# Mutating a nanobody against a Streptomyces GAF domain

The nanobody covers a mixed surface on its target, a GAF domain-containing protein from Streptomyces. Hydrophobic strand residues lie between short helices and loops that carry charged side chains.

Target: MNTGRLLLLPDDPEAPERERRLAARGLGAAPVPALDAHAARLAAGAGAPFAGVNFVHTDHQYLAGLHPPGVPAAARRVARAHGFSPYVVVRRKALVLDDVLDYPRFSPNEAVDFSGIRAYLGAPLTDHDGFVLGTLWAAAREPRDWGREALALVKTLAAEVAPLVRGTAGA

Starting nanobody (VHH): EVQLQASGGGLVQAGGSLRLSCAASRSVISYLNVGWYRQAPGKQRELVASIAVDGVTTYPDSVKGRFAISRDNAENTVYLQMNSLKPEDTAVYYCNTENPFGRDFWGQGTQVTVSS

Predicted complex (target, then binder):
């Protein structure tokens, strides 16, 4: 019996439907300039060095929007367990981590060790019918007091994502 | 902090083969995006192969069909198999993580020299 095993990520029964919706909209496989710009707005408003838009696939995540710019398309693929966006998607609620190391559930996450992430602020990206496709988030390599204003901002900007990408889904 | 180290370079005749290794400082290679790069004298560093965490590989046209990147989790290593080598493949080869939040650290490269 292995009592030291880390807890697995929560089950994600909506993963097959999310994959279908992402494919139907042509999302989650390439950078989207409008989403890079949206990430930059969040980074500026929250005072954070990093921000992005993740679409959560069955076996990986894709950073369709990312700030700072300049990351090539191939490097925007991250492991399914990397970071905290899978928790936001399954919970369907925003997640506010002023210091990830204060949370035993999150502190073992590879984003801490491999990317140096110490602070995270994320909100779910909701499709027209309430289905969660991914996350809009901000992050930093040092602890950060996000506060109510940053939380309100990420929720507001997350609600704007579906209109921004609706034209691509019509293709 | 994860560090990657390239090795396996050498002198080889045109048409020959060589396998380069990229080892991680810790047993975590399966969680990393890894890229192989090369830099010839007087030229810019260029990507020649990448492998994503989910196994998707990419290659530029100049090496497609001749180079193959692979990952061996048991050995904690990413390999670059180089076949049908040409003199223009002569360069110092590097590996690095392609983590969007990673640090820009290039480590030592390994010299590959292809004689005509």
């Amino acid at each position: 019996m292995n009592t030291g095993r880390l807890l697995l990520l929560p089950d994600d029964p909506e993963a097959p439907e999310r994959e279908r919706r992402l494919a139907a909209r042509g999302l989650g496989a390439a950078p989207v300039p409008a989403l890079d710009a949206h990430a930059a707005r969040l980074a500026a408003g929250a005072g954070a060095p990093f921000a992005g838009v993740n679409f959560v696939h069955t076996d990986h995540q894709y950073l369709a929007g990312l700030h700072p710019p300049g990351v090539p398309a191939a490097a925007r693929r991250v492991a399914r367990a990397h970071g905290f966006s899978p928790y936001v998607v399954v919970r369907r609620k925003a997640l506010v981590l002023d210091d990830v190391l204060d949370y035993p559930r999150f502190s073992p996450n590879e984003a801490v060790d491999f990317s140096g992430i110490r602070a995270y602020l994320g909100a779910p990206l909701t499709d027209h019918d309430g289905f969660v496709l991914g996350t809009l988030w901000a992050a930093a390599r040092e602890p950060r007091d996000w506060g109510r204003e940053a939380l309100a901002l990420v929720k507001t900007l997350a609600a704007e994502v579906a209109p921004l990408v609706r034209g691509t889904a019509g293709a | 902090e994860v560090q990657l180290q390239a090795s396996g370079g050498g002198l080889v005749q045109a048409g020959g083969s060589l396998r380069l290794s990229c080892a991680a400082s810790r047993s975590v290679i399966s969680y990393l995006n890894v890229g192989w790069y090369r830099q010839a004298p007087g030229k810019q560093r260029e990507l020649v192969a990448s492998i994503a965490v989910d196994g998707v590989t990419t290659y530029p046209d100049s090496v497609k069909g001749r180079f193959a990147i692979s990952r061996d989790n048991a050995e904690n290593t990413v390999y670059l198999q180089m076949n049908s080598l040409k003199p223009e493949d002569t360069a110092v080869y590097y590996c690095n993580t392609e983590n969007p939040f990673g640090r820009d650290f290039w480590g030592q490269g390994t010299q590959v020299t292809v004689s005509s």

Numbering runs sequentially along each chain and follows no antibody scheme. At the start, CDR1 lies against the target's D113 and F114, CDR2 meets its R77 to A79, and CDR3 reaches its strand residues F50, L63 and W137.

Every structure and binding outcome here is computed, not measured. Each trial mutates the incumbent, the best design so far, and is compared with it.

## Trial 1: G102->F

G102 in the binder's CDR3 only grazes the target's R141. With phenylalanine there, the design ranks lower and is dropped. The complex cannot be modelled reliably, so no new contacts explain why. The ring may be hard to accommodate in the loop as it stands.

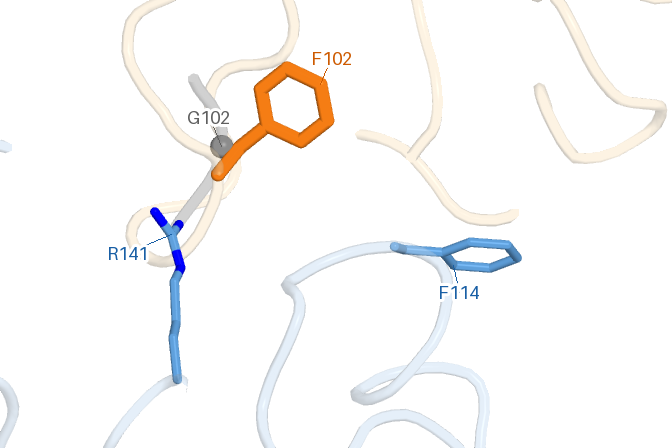
G102->F near the target's F114 and R141, with the old side chain gray, the new one orange and target residues blue. Throughout, dashed lines are the polar contacts of just the one model drawn; the text counts only contacts that most of the models share.

## Trial 2: N99->D

N99 in CDR3 hydrogen-bonds to the target's S115 and the backbone of its F114. The mutation leaves predicted binding about unchanged, and the incumbent stays. Aspartate keeps the S115 bond, loses the backbone bond and forms a salt bridge with the target's R141. Gains and losses plausibly cancel.

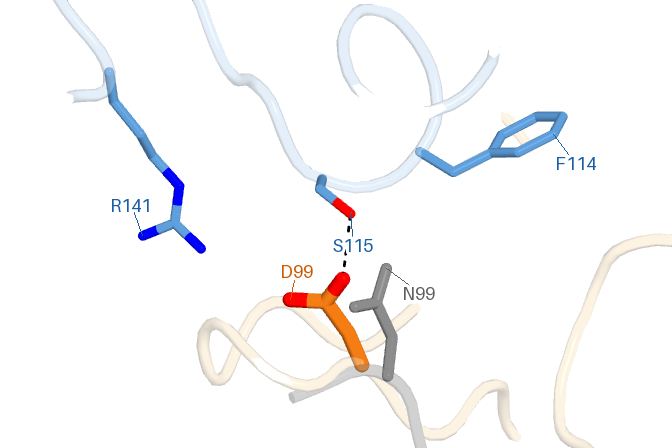
N99->D with the target's F114, S115 and R141.

## Trial 3: A52->E, N99->L, P100->I

In CDR2, A52 rests against the target's R77. In CDR3, N99 bonds to the target's F114 and S115, and P100 contacts its L63 and V78. The variant ranks far lower and is discarded, with no dependable binding geometry. Leucine cannot make asparagine's side-chain hydrogen bonds, and the other replacements add bulk, but their effects cannot be separated.

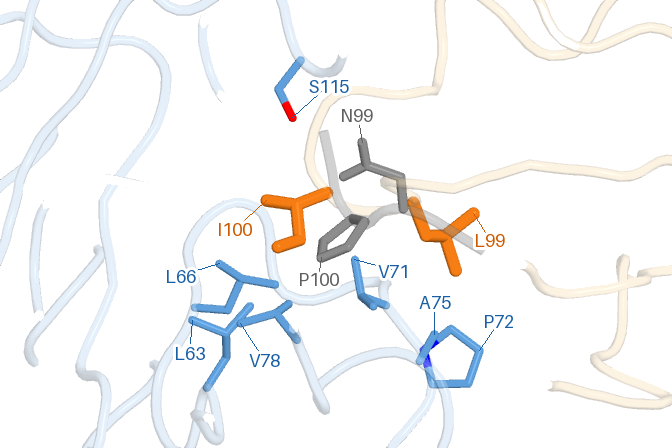
P100->I and N99->L with the target's L63, L66, V78 and S115.

## Trial 4: V28->I, S30->G, N99->D

In CDR1, V28 leans on the target's F114, while S30 has no consistent partner. N99 bonds to the target's F114 and S115. The trio is predicted to destabilize the complex greatly and is rejected. Its placement is too uncertain to interpret. Since N99->D alone is neutral, suspicion falls on the CDR1 mutations or the combination.

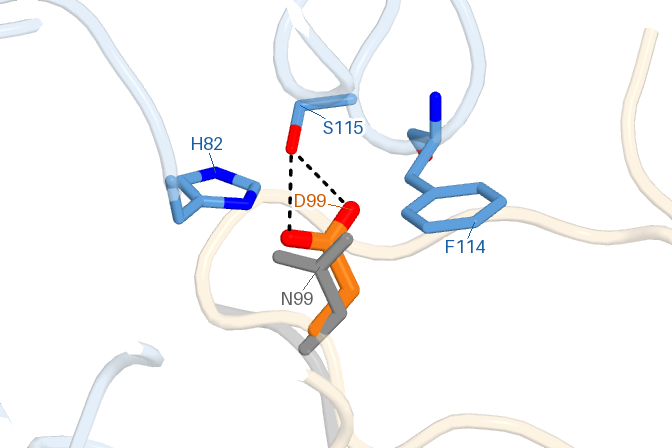
N99->D with the target's H82, F114 and S115.

## Trial 5: Y31->H

Y31 in CDR1 lies against the target's F114. Histidine here is predicted to improve binding greatly, and this design becomes the incumbent.

H31 contacts the target's A79 and E110 instead, hydrogen-bonding to E110. The compact imidazole probably places a donor where that carboxylate can use it. Elsewhere, the binder's E1 gains a backbone hydrogen bond to the target's D113, and the binder's V53 reaches the target's R77.

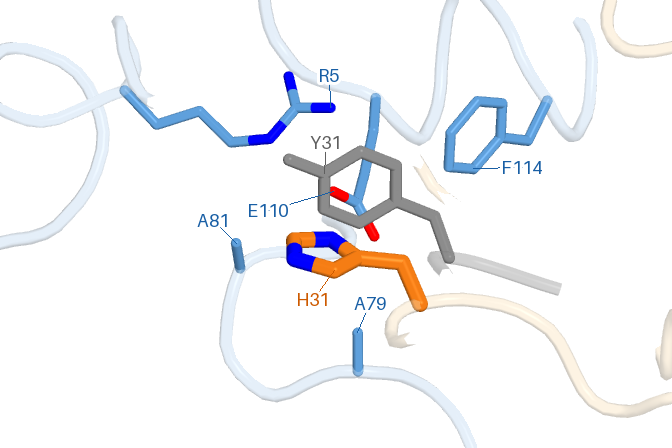
Y31->H with the target's A79, E110 and F114.

## Trial 6: L32->Y, N33->Y

In CDR1, L32 touches the target's F114, and N33 hydrogen-bonds to the backbone of its R77. The double mutant is expected to be a weaker binder and is set aside.

Y32 adds a hydrogen bond to the target's H82, and Y33 covers its P72, A74 and A75. However, the R77 backbone bond disappears, and CDR2 loses contacts with the target's H60 and R77. The two rings may displace the neighboring loop.

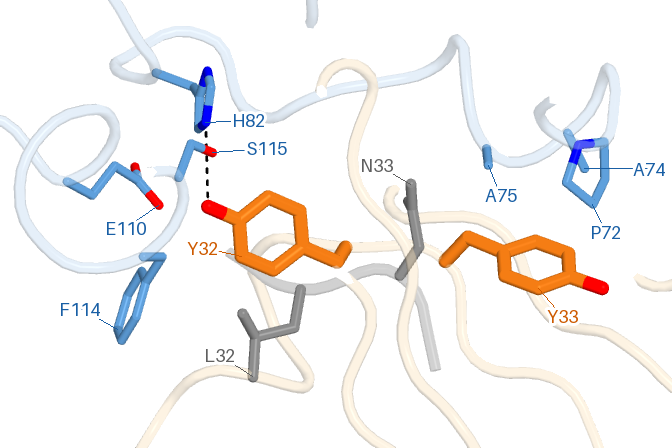
N33->Y and L32->Y with the target's P72, A74, A75, H82 and F114.

## Trial 7: R26->H, L32->I

In CDR1, R26 forms a salt bridge with the target's D113, and L32 contacts its F114. The variant ranks about level, so the incumbent stays. I32 preserves the hydrophobic contact, while H26 finds no regular partner. The salt bridge appears dispensable, as solvent-exposed ion pairs often are.

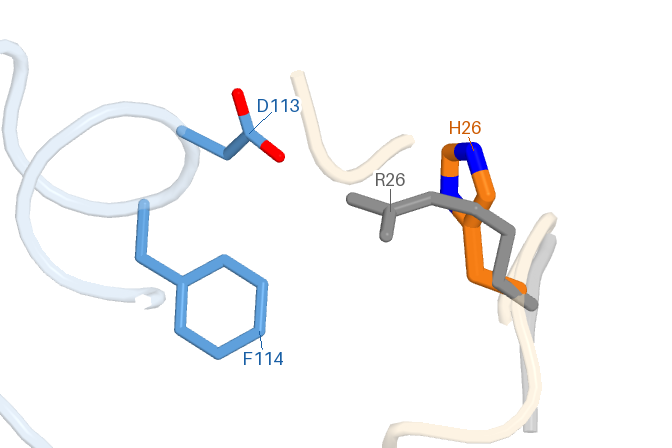
R26->H with the target's D113 and F114.

## Trial 8: S27->R, N99->G, F101->R

S27 in CDR1 makes no lasting contact, and N99 bonds to the target's F114 and S115. F101 in CDR3 nestles among the target's F50, L63, S115 and W137. The mutations are predicted to impair binding severely and are dropped. No trustworthy arrangement emerges. Putting a charge into F101's largely hydrophobic site is a plausible cause, though not an isolated one.

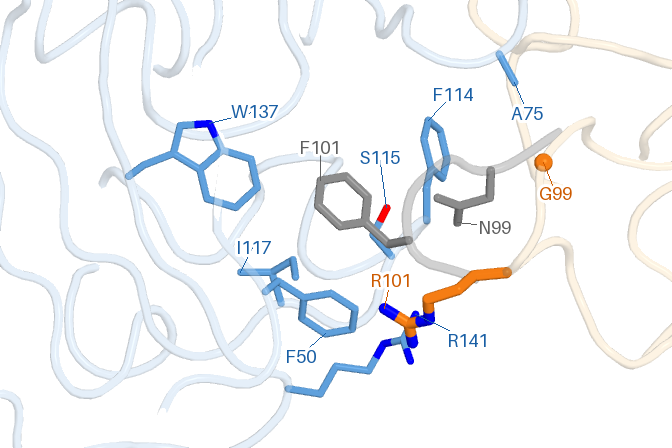
F101->R and N99->G, with the variant laid onto the earlier design's pose, near the target's F50, F114, S115 and W137.

## Trial 9: E98->L, P100->A

In CDR3, E98 brushes the target's A75, and P100 sits against its V78. The pair is predicted to stabilize the complex, and both mutations carry forward.

L98 now meets the target's P72 and A100 its L66. The binder's F101 gains the target's I117, and the binder's N33 bonds to the target's A74 backbone, although N99 releases the target's S115. Leucine may suit this nonpolar patch better than glutamate, and alanine may let the loop resettle. Neither is tested alone.

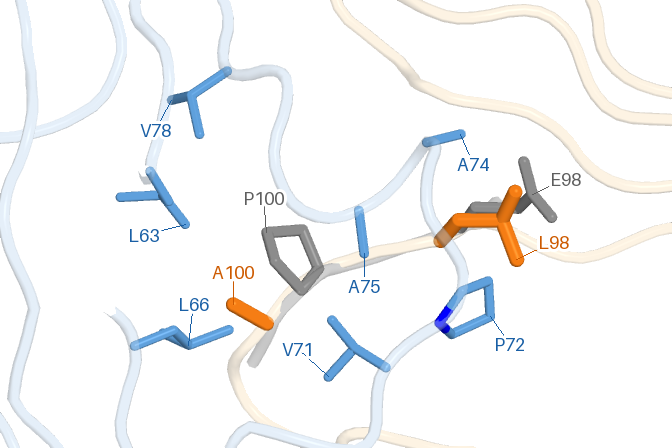
P100->A and E98->L with the target's L66, P72, A75 and V78.

## Trial 10: G102->F

In the reshaped CDR3, G102 still makes only glancing contact with the target's R141. The variant ranks lower and is not kept. F102 makes a backbone hydrogen bond to that arginine, but its ring finds no partner, so the bulk seems to earn nothing in this setting.

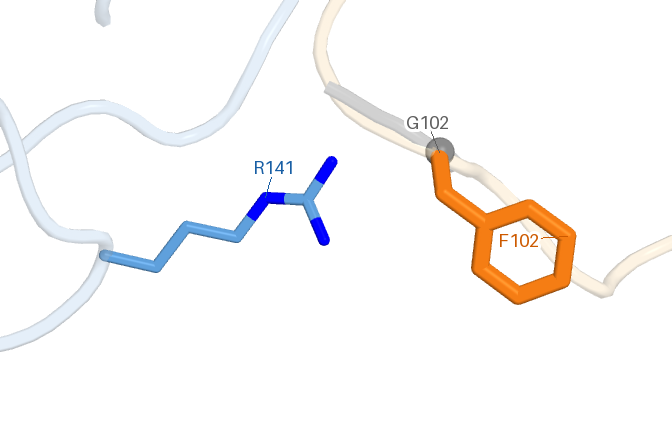
G102->F with the target's R141.

## Trial 11: V53->Y, F101->V

V53 in CDR2 contacts the target's V78 and A79. F101 touches the target's F50, S115, I117 and W137, and its backbone bonds to the target's R141. The mutations are predicted to impair binding, so the incumbent stands.

Y53 adds contact with the target's R77, but the binder's A52 and V56 lose theirs. V101 retains only the target's F50 and I117. Valine probably underfills the site, though either mutation could be responsible.

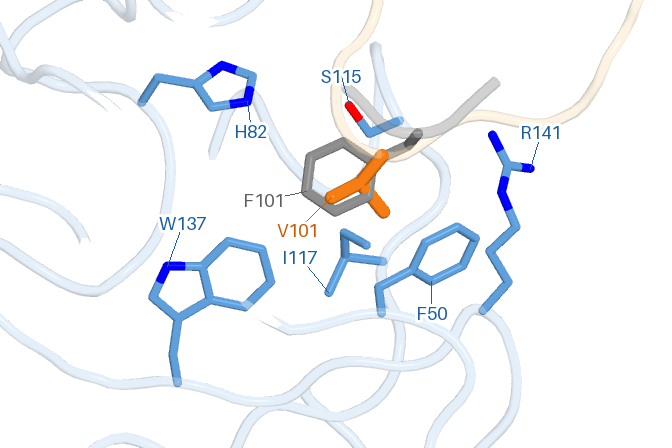
F101->V with the target's F50, S115, I117, W137 and R141.

## Trial 12: D54->W, R103->K

D54 in CDR2 contacts the target's H60 and forms a salt bridge with its R77. R103 in CDR3 sits near the target's like-charged R141. This design is expected to be a much weaker binder and is discarded.

W54 spreads over the target's R77, V78 and A79, while K103 hardly reaches its R141. The salt bridge is gone, as is the bond from the binder's N33 to the R77 backbone. Losing charge complementarity probably matters more than the conservative lysine swap.

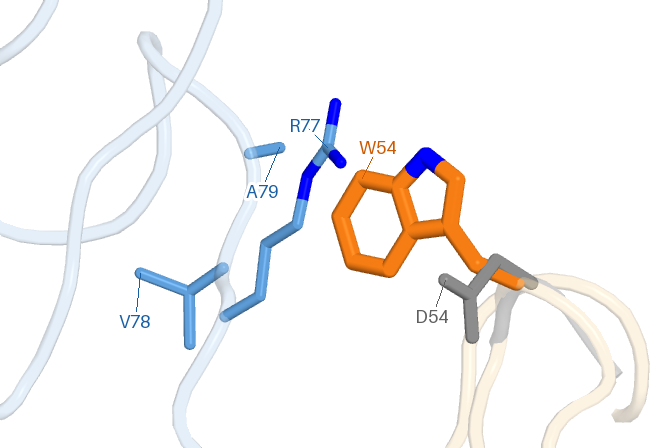
D54->W, with the old binder laid onto the new pose, near the target's R77, V78 and A79.

## Trial 13: A100->G, G102->S

In CDR3, A100 touches the target's L66, and G102 skims its R141. The variant ranks far lower and is rejected.

G100 bonds backbone to backbone with the target's A75, and the S102 backbone bonds to the target's R141. But the L66 contact vanishes, and CDR2 loses packing against the target's R77. Moving the flexible glycine may alter the loop's shape at a cost the new bonds cannot repay.

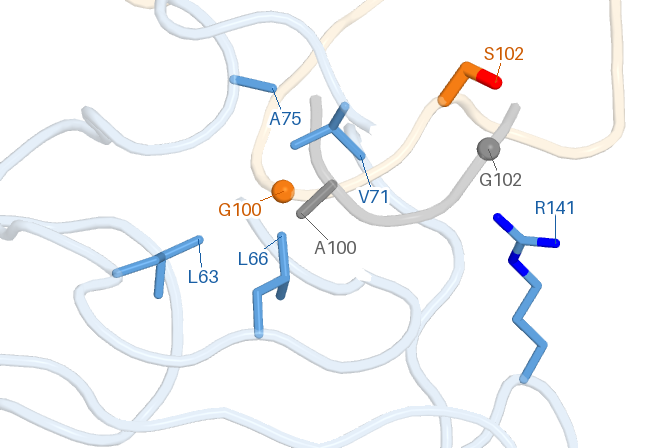
A100->G and G102->S with the target's L66, A75 and R141.

## Trial 14: H31->E

H31 in CDR1 hydrogen-bonds to the target's E110. Glutamate is predicted to destabilize the complex, so histidine stays. E31 touches the target's E110 and F114, but replaces the hydrogen bond with two neighboring negative charges. Repulsion is the likely penalty.

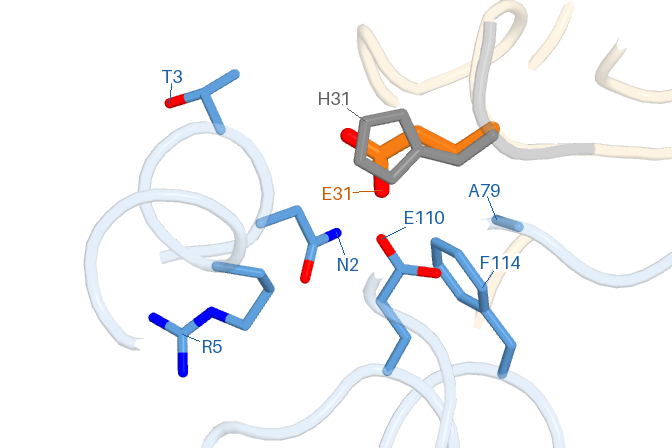
H31->E with the target's A79, E110 and F114.

## Trial 15: V28->P, N99->D, G102->F

V28 in CDR1 contacts the target's F114. In CDR3, N99 now only brushes the target's A75, F114 and S115, and G102 its R141. The triple mutant is expected to be a stronger binder and becomes the incumbent.

D99 hydrogen-bonds to the target's S115, and F102 lies along its P68, G70 and V71. P28 makes no persistent contact, but the binder's S27 takes up the target's F114. The binder's R103 leaves the target's R141 and bonds to its D113 backbone, while R26 gives up its salt bridge.

On earlier incumbents, G102->F alone ranks lower and N99->D alone is neutral. The gain therefore seems to depend on context, perhaps a loop shape that gives the ring a surface to cover.

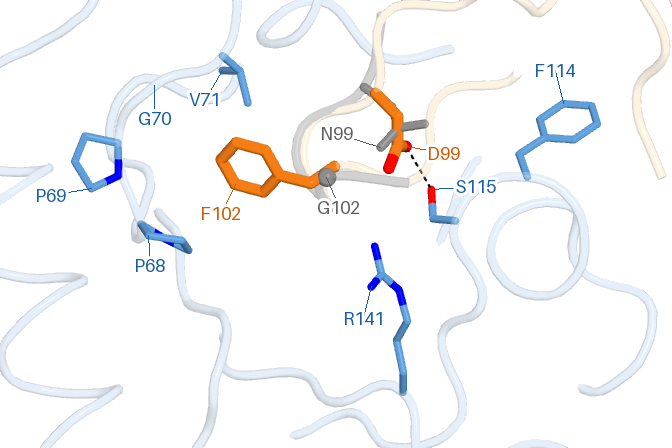
G102->F and N99->D with the target's P68, G70, V71, S115 and R141.

## Trial 16: H31->Y, D99->H, A100->P

The binder's H31 and D99 hydrogen-bond to the target's E110 and S115 respectively, and A100 touches its L66. The set is predicted to impair binding greatly and is dropped.

Y31 scarcely reaches the target's E110, and H99 shifts to its F114. P100 contacts the target's L63 and V78, with a backbone bond to its S115. Losing the E110 bond probably contributes, consistent with trial 5, but the other mutations may share the cost.

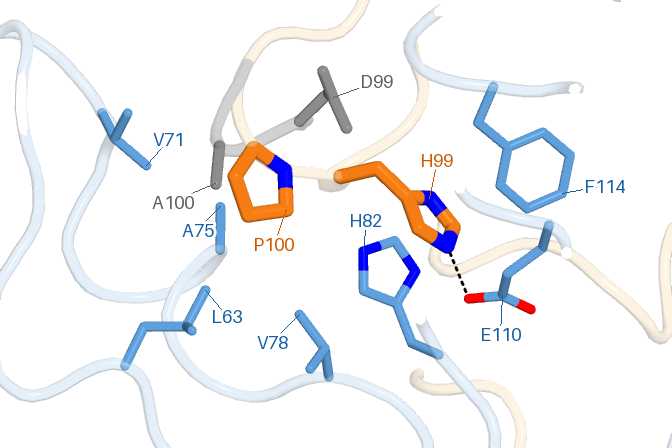
A100->P and D99->H with the target's L63, V78 and F114.

## What this target wants from a binder

The best design comes from trial 15 and carries V28->P, Y31->H, E98->L, N99->D, P100->A and G102->F. It ranks far higher than the start, and its interface is predicted with confidence.

Final nanobody: EVQLQASGGGLVQAGGSLRLSCAASRSPISHLNVGWYRQAPGKQRELVASIAVDGVTTYPDSVKGRFAISRDNAENTVYLQMNSLKPEDTAVYYCNTLDAFFRDFWGQGTQVTVSS

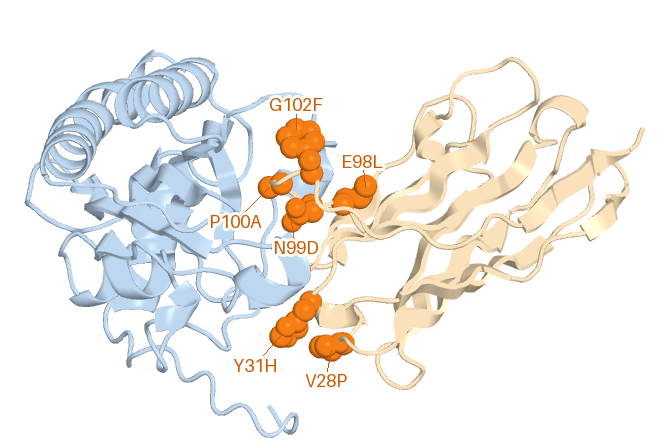
The final complex, with the target pale blue, the binder pale orange and side chains that differ from the start as orange spheres.

The predictions most clearly favor histidine at binder position 31, hydrogen-bonding to the target's E110. Tyrosine and glutamate both rank lower there.

Evidence elsewhere comes mostly from combined mutations. It favors an aromatic F101 against the target's F50, I117 and W137, an acidic D54 paired with the target's R77, and a small polar N33 bonding to the target's A74 and R77 backbone. The target's F114 is covered by the binder's V2, S27, L32 and F105, with either leucine or isoleucine tolerated at 32.

In CDR3, the predictions favor hydrophobic L98 at the target's P72, small A100 at its L66, and a hydrogen-bonding residue at 99 facing its S115. Phenylalanine at 102 is favored only alongside P28 and D99, where it reaches the target's P68 to V71 loop.

The patterns to avoid are negative charge beside the target's E110, a small or charged residue at binder position 101, and bulky aromatics that displace the polar contacts around the target's R77.